Designing a minibinder against Mu-like prophage protein gp36

An aspartate stood out on one strand of the bacterial Mu-like prophage protein gp36, a negative charge amid small and hydrophobic side chains. This surface was the site for a 66-residue helical minibinder. All structures and outcomes here were computed, and none was tested by experiment.

Target sequence: MNYTIKQIEDAIILALAPVATSQGGVVKTLGSYEGQFEETVDAVNQSISICPAVLVTYLGSVFTPAGAPLFDRVLRFALLHASSNLKSETKRRQDGYALLDTTKALLNNKTLGLDITPLIIERESIVATSRKLTIFSAEYKTSFLEDAGAY

Starting binder sequence: MTLLDEVVEFVDRLYDRGVTDFLDSYEIFKEEYGDREDKSEQSLKQLLYIARRIYGEQRGISFFDQ

Predicted complex (target, then binder):
Amino acid sequence: MNYTIKQIEDAIILALAPVATSQGGVVKTLGSYEGQFEETVDAVNQSISICPAVLVTYLGSVFTPAGAPLFDRVLRFALLHASSNLKSETKRRQDGYALLDTTKALLNNKTLGLDITPLIIERESIVATSRKLTIFSAEYKTSFLEDAGAY
Amino acid sequence: MTLLDEVVEFVDRLYDRGVTDFLDSYEIFKEEYGDREDKSEQSLKQLLYIARRIYGEQRGISFFDQ
């Protein structure tokens, strides 16, 4: 019952499946963030090539004692929503807004079939913007009771 | 009414009695709910934990502050 980070991340990605082009949505690249936007010389072109993208990353946990060996574990995840439109910055921003609204409808206040508190969005923000690429972040919180004695 | 809703109401009753410690709450919870559901001890602990989180957010309290 102690969830791994991967189990929760995978549940998030599974819940997002309707946005993927394979499921009739508009998102070309749905998955885990693995540094796709951190490449050097050609990073912008590589980032454009995967758009529209929704990528999930783990931000960390805070552990609070709940009576040994139990801990209240609060976890945070971010979704990176990347959009590109070389002809229209307005369309690029609007596409980004639509991605944010769509992923929120799929994730906010949802348990994803797990024994966790519902994911609750805590923040939406712009992470990066250029003439070619816009990245918005949505940050979600969830929690579960971690039992250090169950290892 | 869901099982989770029932357990949130259970948490309210314990809070009214001044029982706020998780392990103390779980011992009482286990006596009442331990035989009513086909759930493991871990699953019962998670159910109570989730209910306490929901209740606390509804009331603006935190059970897990230091």

A script chose the swaps, all in the binder. Each variant was built on, and compared with, the best design up to that point, called the working design.

After p.Leu4Gln and p.Arg52Met, the binder showed a large gain in predicted affinity over the start. The starting design had no reliable placement on the target, yet neither Gln4 in helix 1 nor Met52 in helix 3 made a lasting contact, so the contacts did not explain the gain. This variant became the working design.

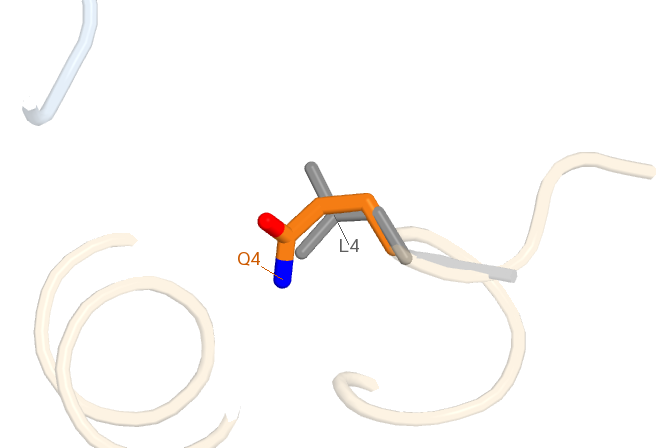
Close-up of p.Leu4Gln, with the old side chain gray and the new one orange; target residues, blue in these views, are too distant to appear. Throughout, dashed lines are the polar contacts of just the one model drawn; only those that persist from model to model count as bonds in the text.

The swaps p.Ile54Leu and p.Asp65Glu seemed favorable to predicted binding. In helix 3, Leu54 rested against the target's Pro118 as isoleucine had. The longer Glu65, in the binder's tail loop, grazed the target's Pro65 as well as Thr64, while binder Lys45 left the target's Leu70. These small shifts singled out neither swap, and both were kept.

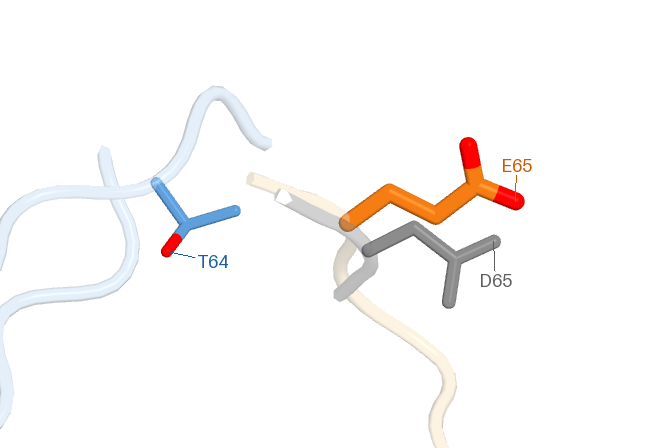
Close-up of p.Asp65Glu with the target's Thr64.

For p.Leu23Phe with p.Ile50Thr, the prediction was severely impaired binding, and the binder lost its defined placement. Leu23 in helix 2 had lain against the target's Gly67, and Ile50 in helix 3 against its Asp115, Ile116 and Thr117. A ring may have been too bulky at the first spot, or threonine too small and polar at the second. Both were dropped.

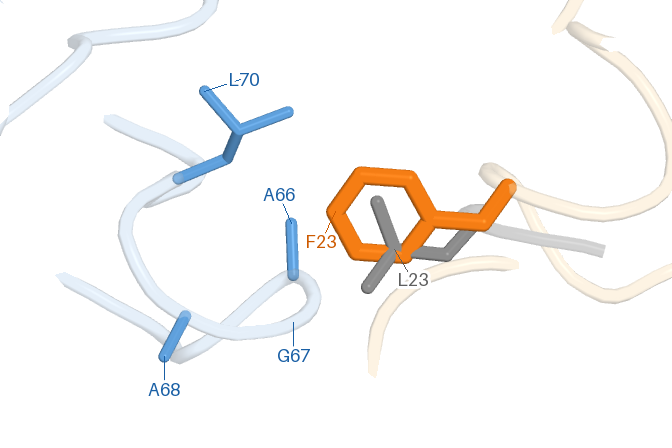
Close-up of p.Leu23Phe with the target's Ala66, Gly67, Ala68 and Leu70.

Predicted binding after p.Arg53Asn and p.Gln66Trp was much weaker. Arg53 in helix 3 had formed a salt bridge with the target's Asp72, whereas the short, neutral asparagine kept only the contact with its Thr117. At the binder's tip, Trp66 leaned on the target's Thr64, which glutamine had only brushed along with Val62. The missing charge pair was the likelier cause, and the variant was discarded.

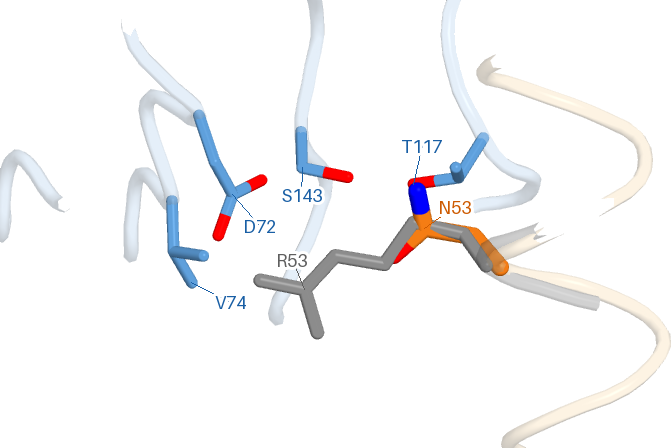
Close-up of p.Arg53Asn with the target's Asp72, Val74, Thr117 and Ser143.

With p.Gln46Glu and p.Arg53Tyr, the binder suffered a large loss in predicted affinity. Gln46 in helix 3 had hydrogen-bonded to the target's backbone at Asp115 and Leu145 and nestled against both residues and Phe144. Glutamate, lacking the amide's donor group, bonded instead to the backbone of target Met1 and brought a negative charge near Asp115. Tyr53 touched the target's Thr117 without bridging to Asp72, and binder Ile50 slipped off Thr117. Either swap could have done the damage, and neither stayed.

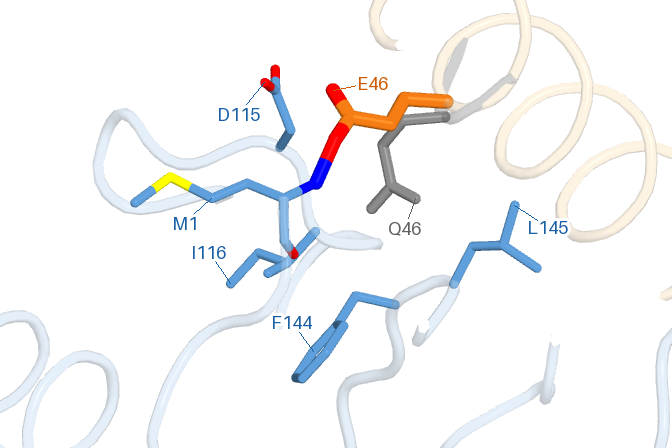
Close-up of p.Gln46Glu with the target's Met1, Asp115, Ile116, Phe144 and Leu145.

The swap p.Asp35Glu seemed inconsequential for predicted binding. This helix 2 position kept its charge and had no persistent target contact with either side chain. The working design retained aspartate.

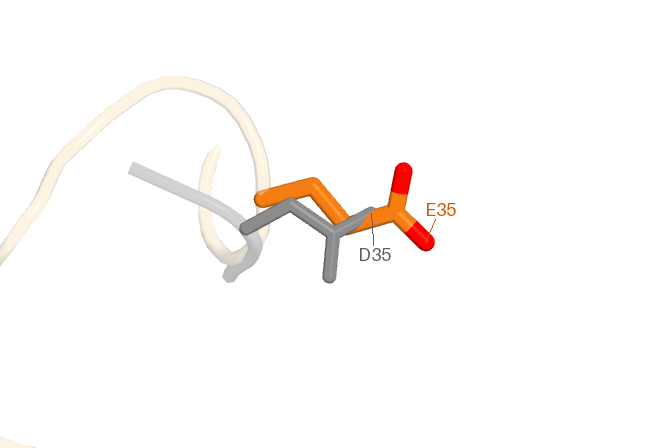
Close-up of p.Asp35Glu, with no target residue near enough to draw.

Modelling p.Glu57Tyr and p.Gln66Tyr gave greatly impaired binding. Glu57 in helix 3 gave up its salt bridge with the target's Lys141, and the tyrosine merely grazed target Ile120. Tyr66 only brushed the target's Thr64, although binder Lys45 returned to Leu70. The lost bridge was a plausible cause, but this was also another loss involving an aromatic at position 66. The pair was set aside.

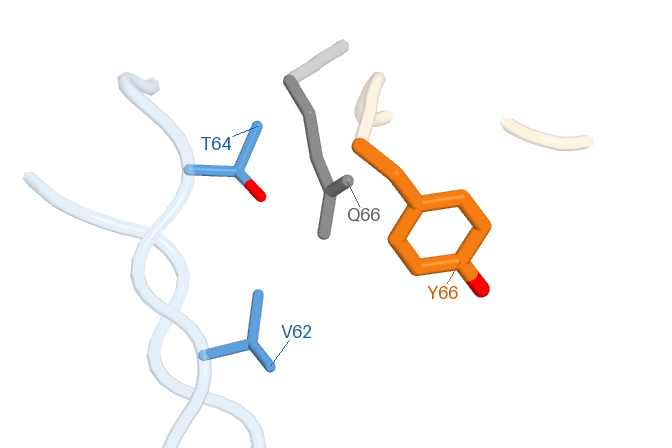
Close-up of p.Gln66Tyr with the target's Val62 and Thr64.

Binding after p.Arg53Lys was predicted to be stronger. Lysine preserved the salt bridge with the target's Asp72 and the contact with Thr117, and also packed against Asp72. Binder Tyr49 gained a hydrogen bond to the backbone of target Phe144, while Ile50 lost touch with Thr117. As the only swap, lysine earned the credit, perhaps because it supplied the same charge in a slimmer side chain. It joined the working design.

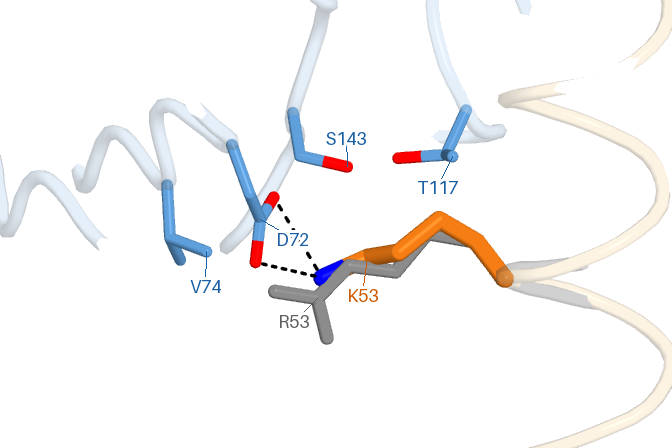
Close-up of p.Arg53Lys with the target's Asp72, Val74, Thr117 and Ser143.

After p.Leu54Met, p.Glu57Leu and p.Glu65Tyr, the binder lost predicted affinity relative to the working design. Met54 did not hold leucine's contact with the target's Pro118, and Leu57 lost what was by then only a faint touch on Lys141. Tyr65 grazed the target's Thr64 but no longer Pro65. Binder Gln46 regained its backbone bond to target Asp115, which apparently did not offset the thinner contacts. None of the three was kept.

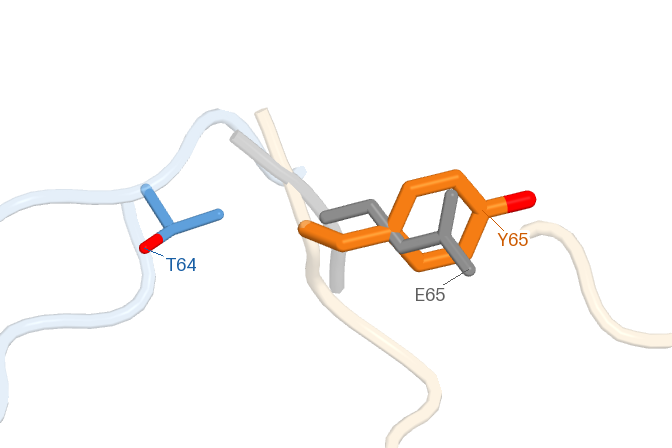
Close-up of p.Glu65Tyr with the target's Thr64.

The pair p.Glu27Ala and p.Lys30Tyr appeared to make little difference to predicted binding. Neither helix 2 position engaged the target consistently, before or after. Elsewhere, binder Gln46 picked up the backbone bond to target Asp115, and binder Gln42 left target Met1. The working design stood.

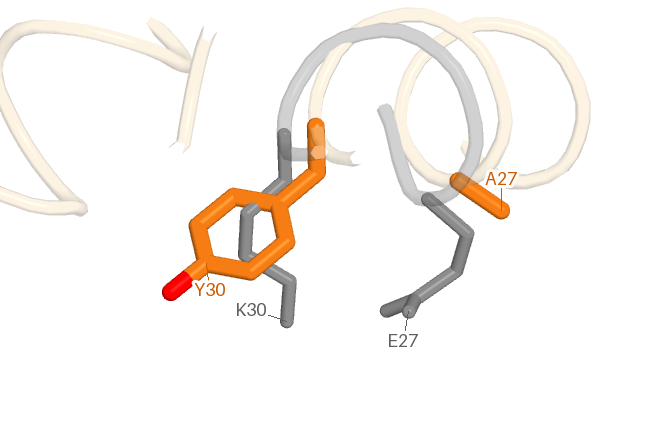
Close-up of p.Glu27Ala and p.Lys30Tyr, with no target residue near enough to draw.

The computed result for p.Tyr49Met and p.Phe64Gln was badly impaired binding, with no dependable placement. Tyr49 in helix 3 had hydrogen-bonded to the target's Asp72, Ser143 and Phe144 backbone, while packing against those residues and Leu145. Phe64 in the tail had covered the target's Thr64, Ala66 and Asp72. Removing both rings and the tyrosine hydroxyl probably stripped out the center of the interface. The variant was rejected.

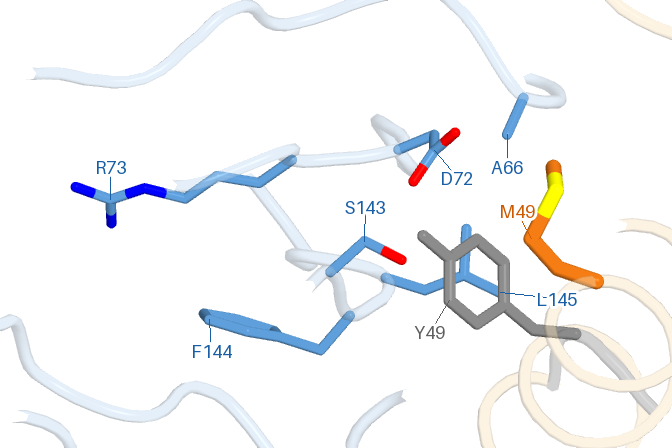
Close-up of p.Tyr49Met with the target's Ala66, Asp72, Arg73, Ser143, Phe144 and Leu145.

Predicted binding after p.Gln42Leu and p.Lys45Ile was about the same, though the binder sat differently. In helix 3, Gln42 had rested on the target's Met1, and Lys45 had skimmed its Leu70 and Leu145. Now Leu42 skimmed the target's Ala66, Asp72 and Leu145, and Ile45 lay on Thr117. The added hydrophobic surface may have encouraged another arrangement, but it brought no advantage and was not adopted.

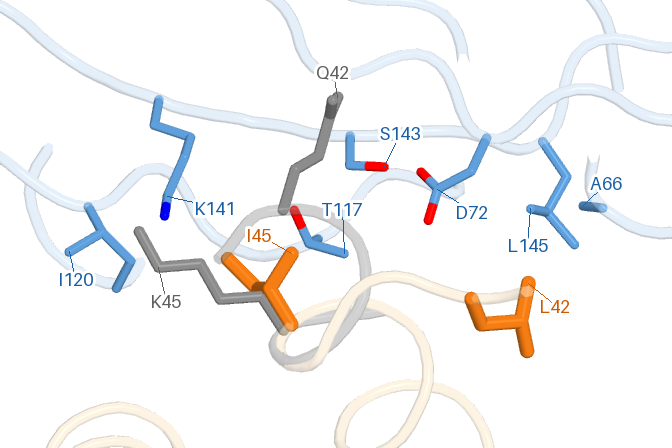
Close-up of p.Lys45Ile and p.Gln42Leu, the old binder laid onto the new pose, with the target's Ala66, Asp72, Thr117, Ile120, Lys141, Ser143 and Leu145.

With p.Lys53Pro and p.Leu54Phe, predicted affinity fell far below that of the working design, and the placement became uncertain. Proline removed the charge paired with the target's Asp72 and probably disrupted helix 3, since it cannot donate a backbone hydrogen bond. Whether phenylalanine could replace leucine against the target's Pro118 remained unknown. Both swaps were dropped.

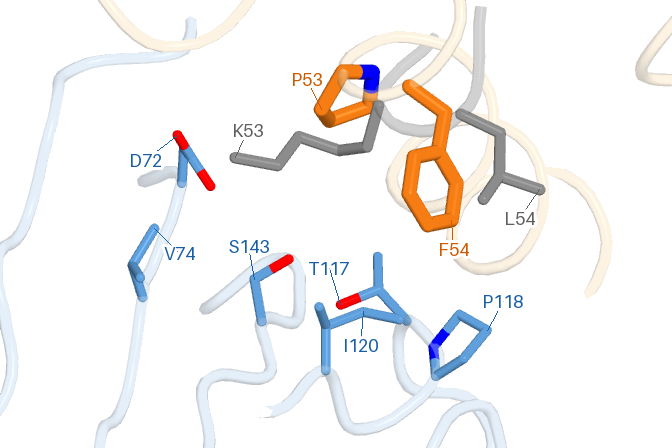
Close-up of p.Leu54Phe and p.Lys53Pro, laid onto the earlier pose, with the target's Asp72, Val74, Thr117, Pro118, Ile120 and Ser143.

The swaps p.Gln42Tyr and p.Tyr49Trp seemed highly unfavorable to predicted binding, and no trustworthy pose emerged. Tryptophan is aromatic but larger than tyrosine, and lacks the hydroxyl that presumably linked the target's Asp72 and Ser143. Tyr42 also added bulk where glutamine had met the target's Met1, so the blame could not be divided. Neither was carried forward.

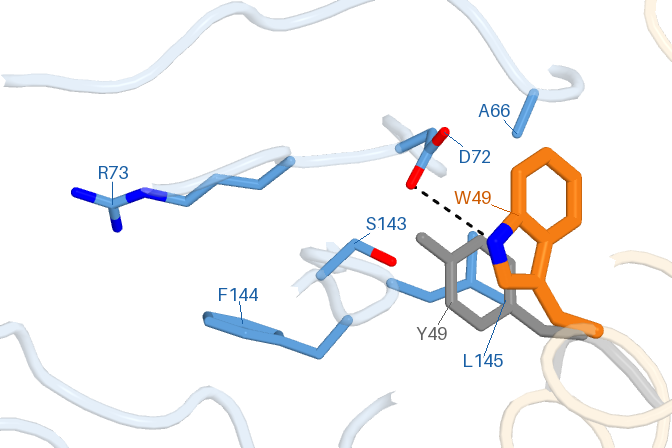
Close-up of p.Tyr49Trp with the target's Ala66, Asp72, Arg73, Ser143, Phe144 and Leu145.

For p.Arg17Glu, p.Gln42Ser and p.Ser62Asp, the prediction was improved binding. Position 17 in helix 1 stayed clear of the target, and Ser42 only brushed the Met1 on which glutamine had rested. The tail's previously uninvolved position 62 now put a negative charge near the target's Asp72, and binder Phe64 left target Thr64. These contacts did not account for the gain. All three swaps entered the working design.

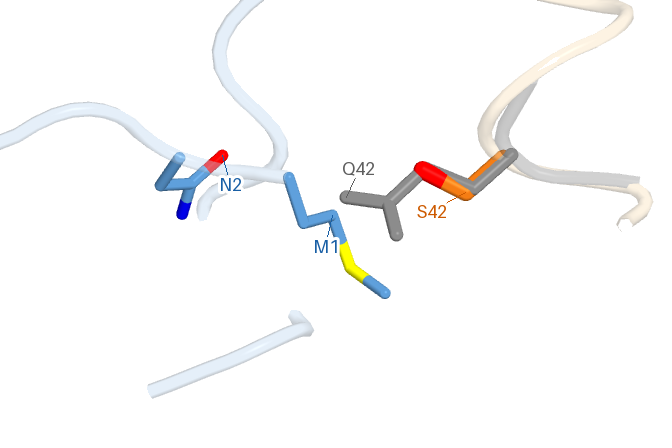
Close-up of p.Gln42Ser with the target's Met1 and Asn2.

Predicted binding after p.Ser42Ile and p.Phe64His was much weaker, despite several new contacts. Ile42 packed against the target's Met1, and His64 hydrogen-bonded to its Asp72 and touched Thr64, but abandoned Ala66. Binder Lys45 reached target Leu145, binder Phe63 reached Asp72, and binder Asp62 moved away from that like charge, while Lys53 lost target Thr117. A polar ring may have served less well than phenylalanine, though neither swap was isolated. The variant was discarded.

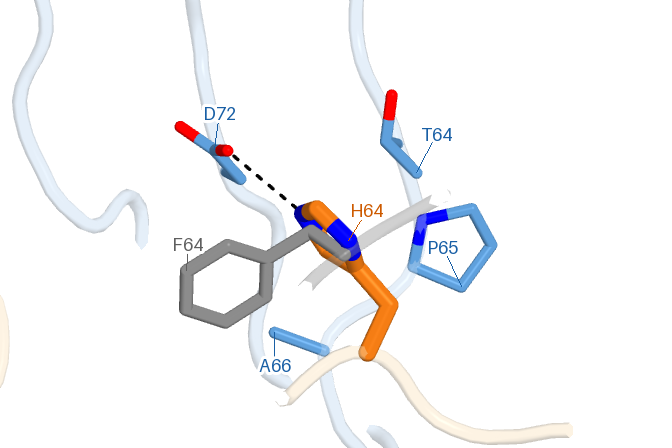
Close-up of p.Phe64His with the target's Thr64, Pro65, Ala66 and Asp72.

The best design overall carried p.Leu4Gln, p.Arg17Glu, p.Gln42Ser, p.Arg52Met, p.Arg53Lys, p.Ile54Leu, p.Ser62Asp and p.Asp65Glu. It was predicted to bind far better than the start, through a confidently modelled interface.

Final binder sequence: MTLQDEVVEFVDRLYDEGVTDFLDSYEIFKEEYGDREDKSESSLKQLLYIAMKLYGEQRGIDFFEQ

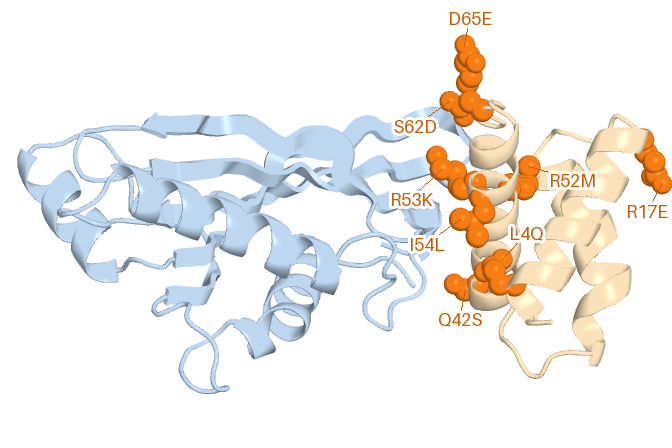
The whole final complex, with the target pale blue, the binder pale orange and side chains that differ from the start as orange spheres.

The predictions favored an interface carried by binder helix 3. They called for tyrosine at 49, hydrogen-bonding to the target's Asp72 and Ser143 and packing on Phe144 and Leu145, and a positive charge at 53 to pair with Asp72, lysine doing better than arginine. A neutral amide at 46 suited the target's backbone at Asp115 and Leu145, and glutamate at 57 paired with its Lys141. Aliphatic side chains at 50 and 54 covered the target's Asp115, Ile116 and Pro118. On the flanks, binder Phe22 lay on the target's Leu70 and Leu145, Leu23 on Gly67, Phe64 on Ala66 and Asp72, and Gln66 on Thr64 and Pro65.

The predictions argued against removing the charge at 53 or 57, putting an acid at 46, replacing Tyr49, making 50 or 64 polar, and placing aromatics at 23 or 66. Each of those swaps came with others, so these cautions remained inferences.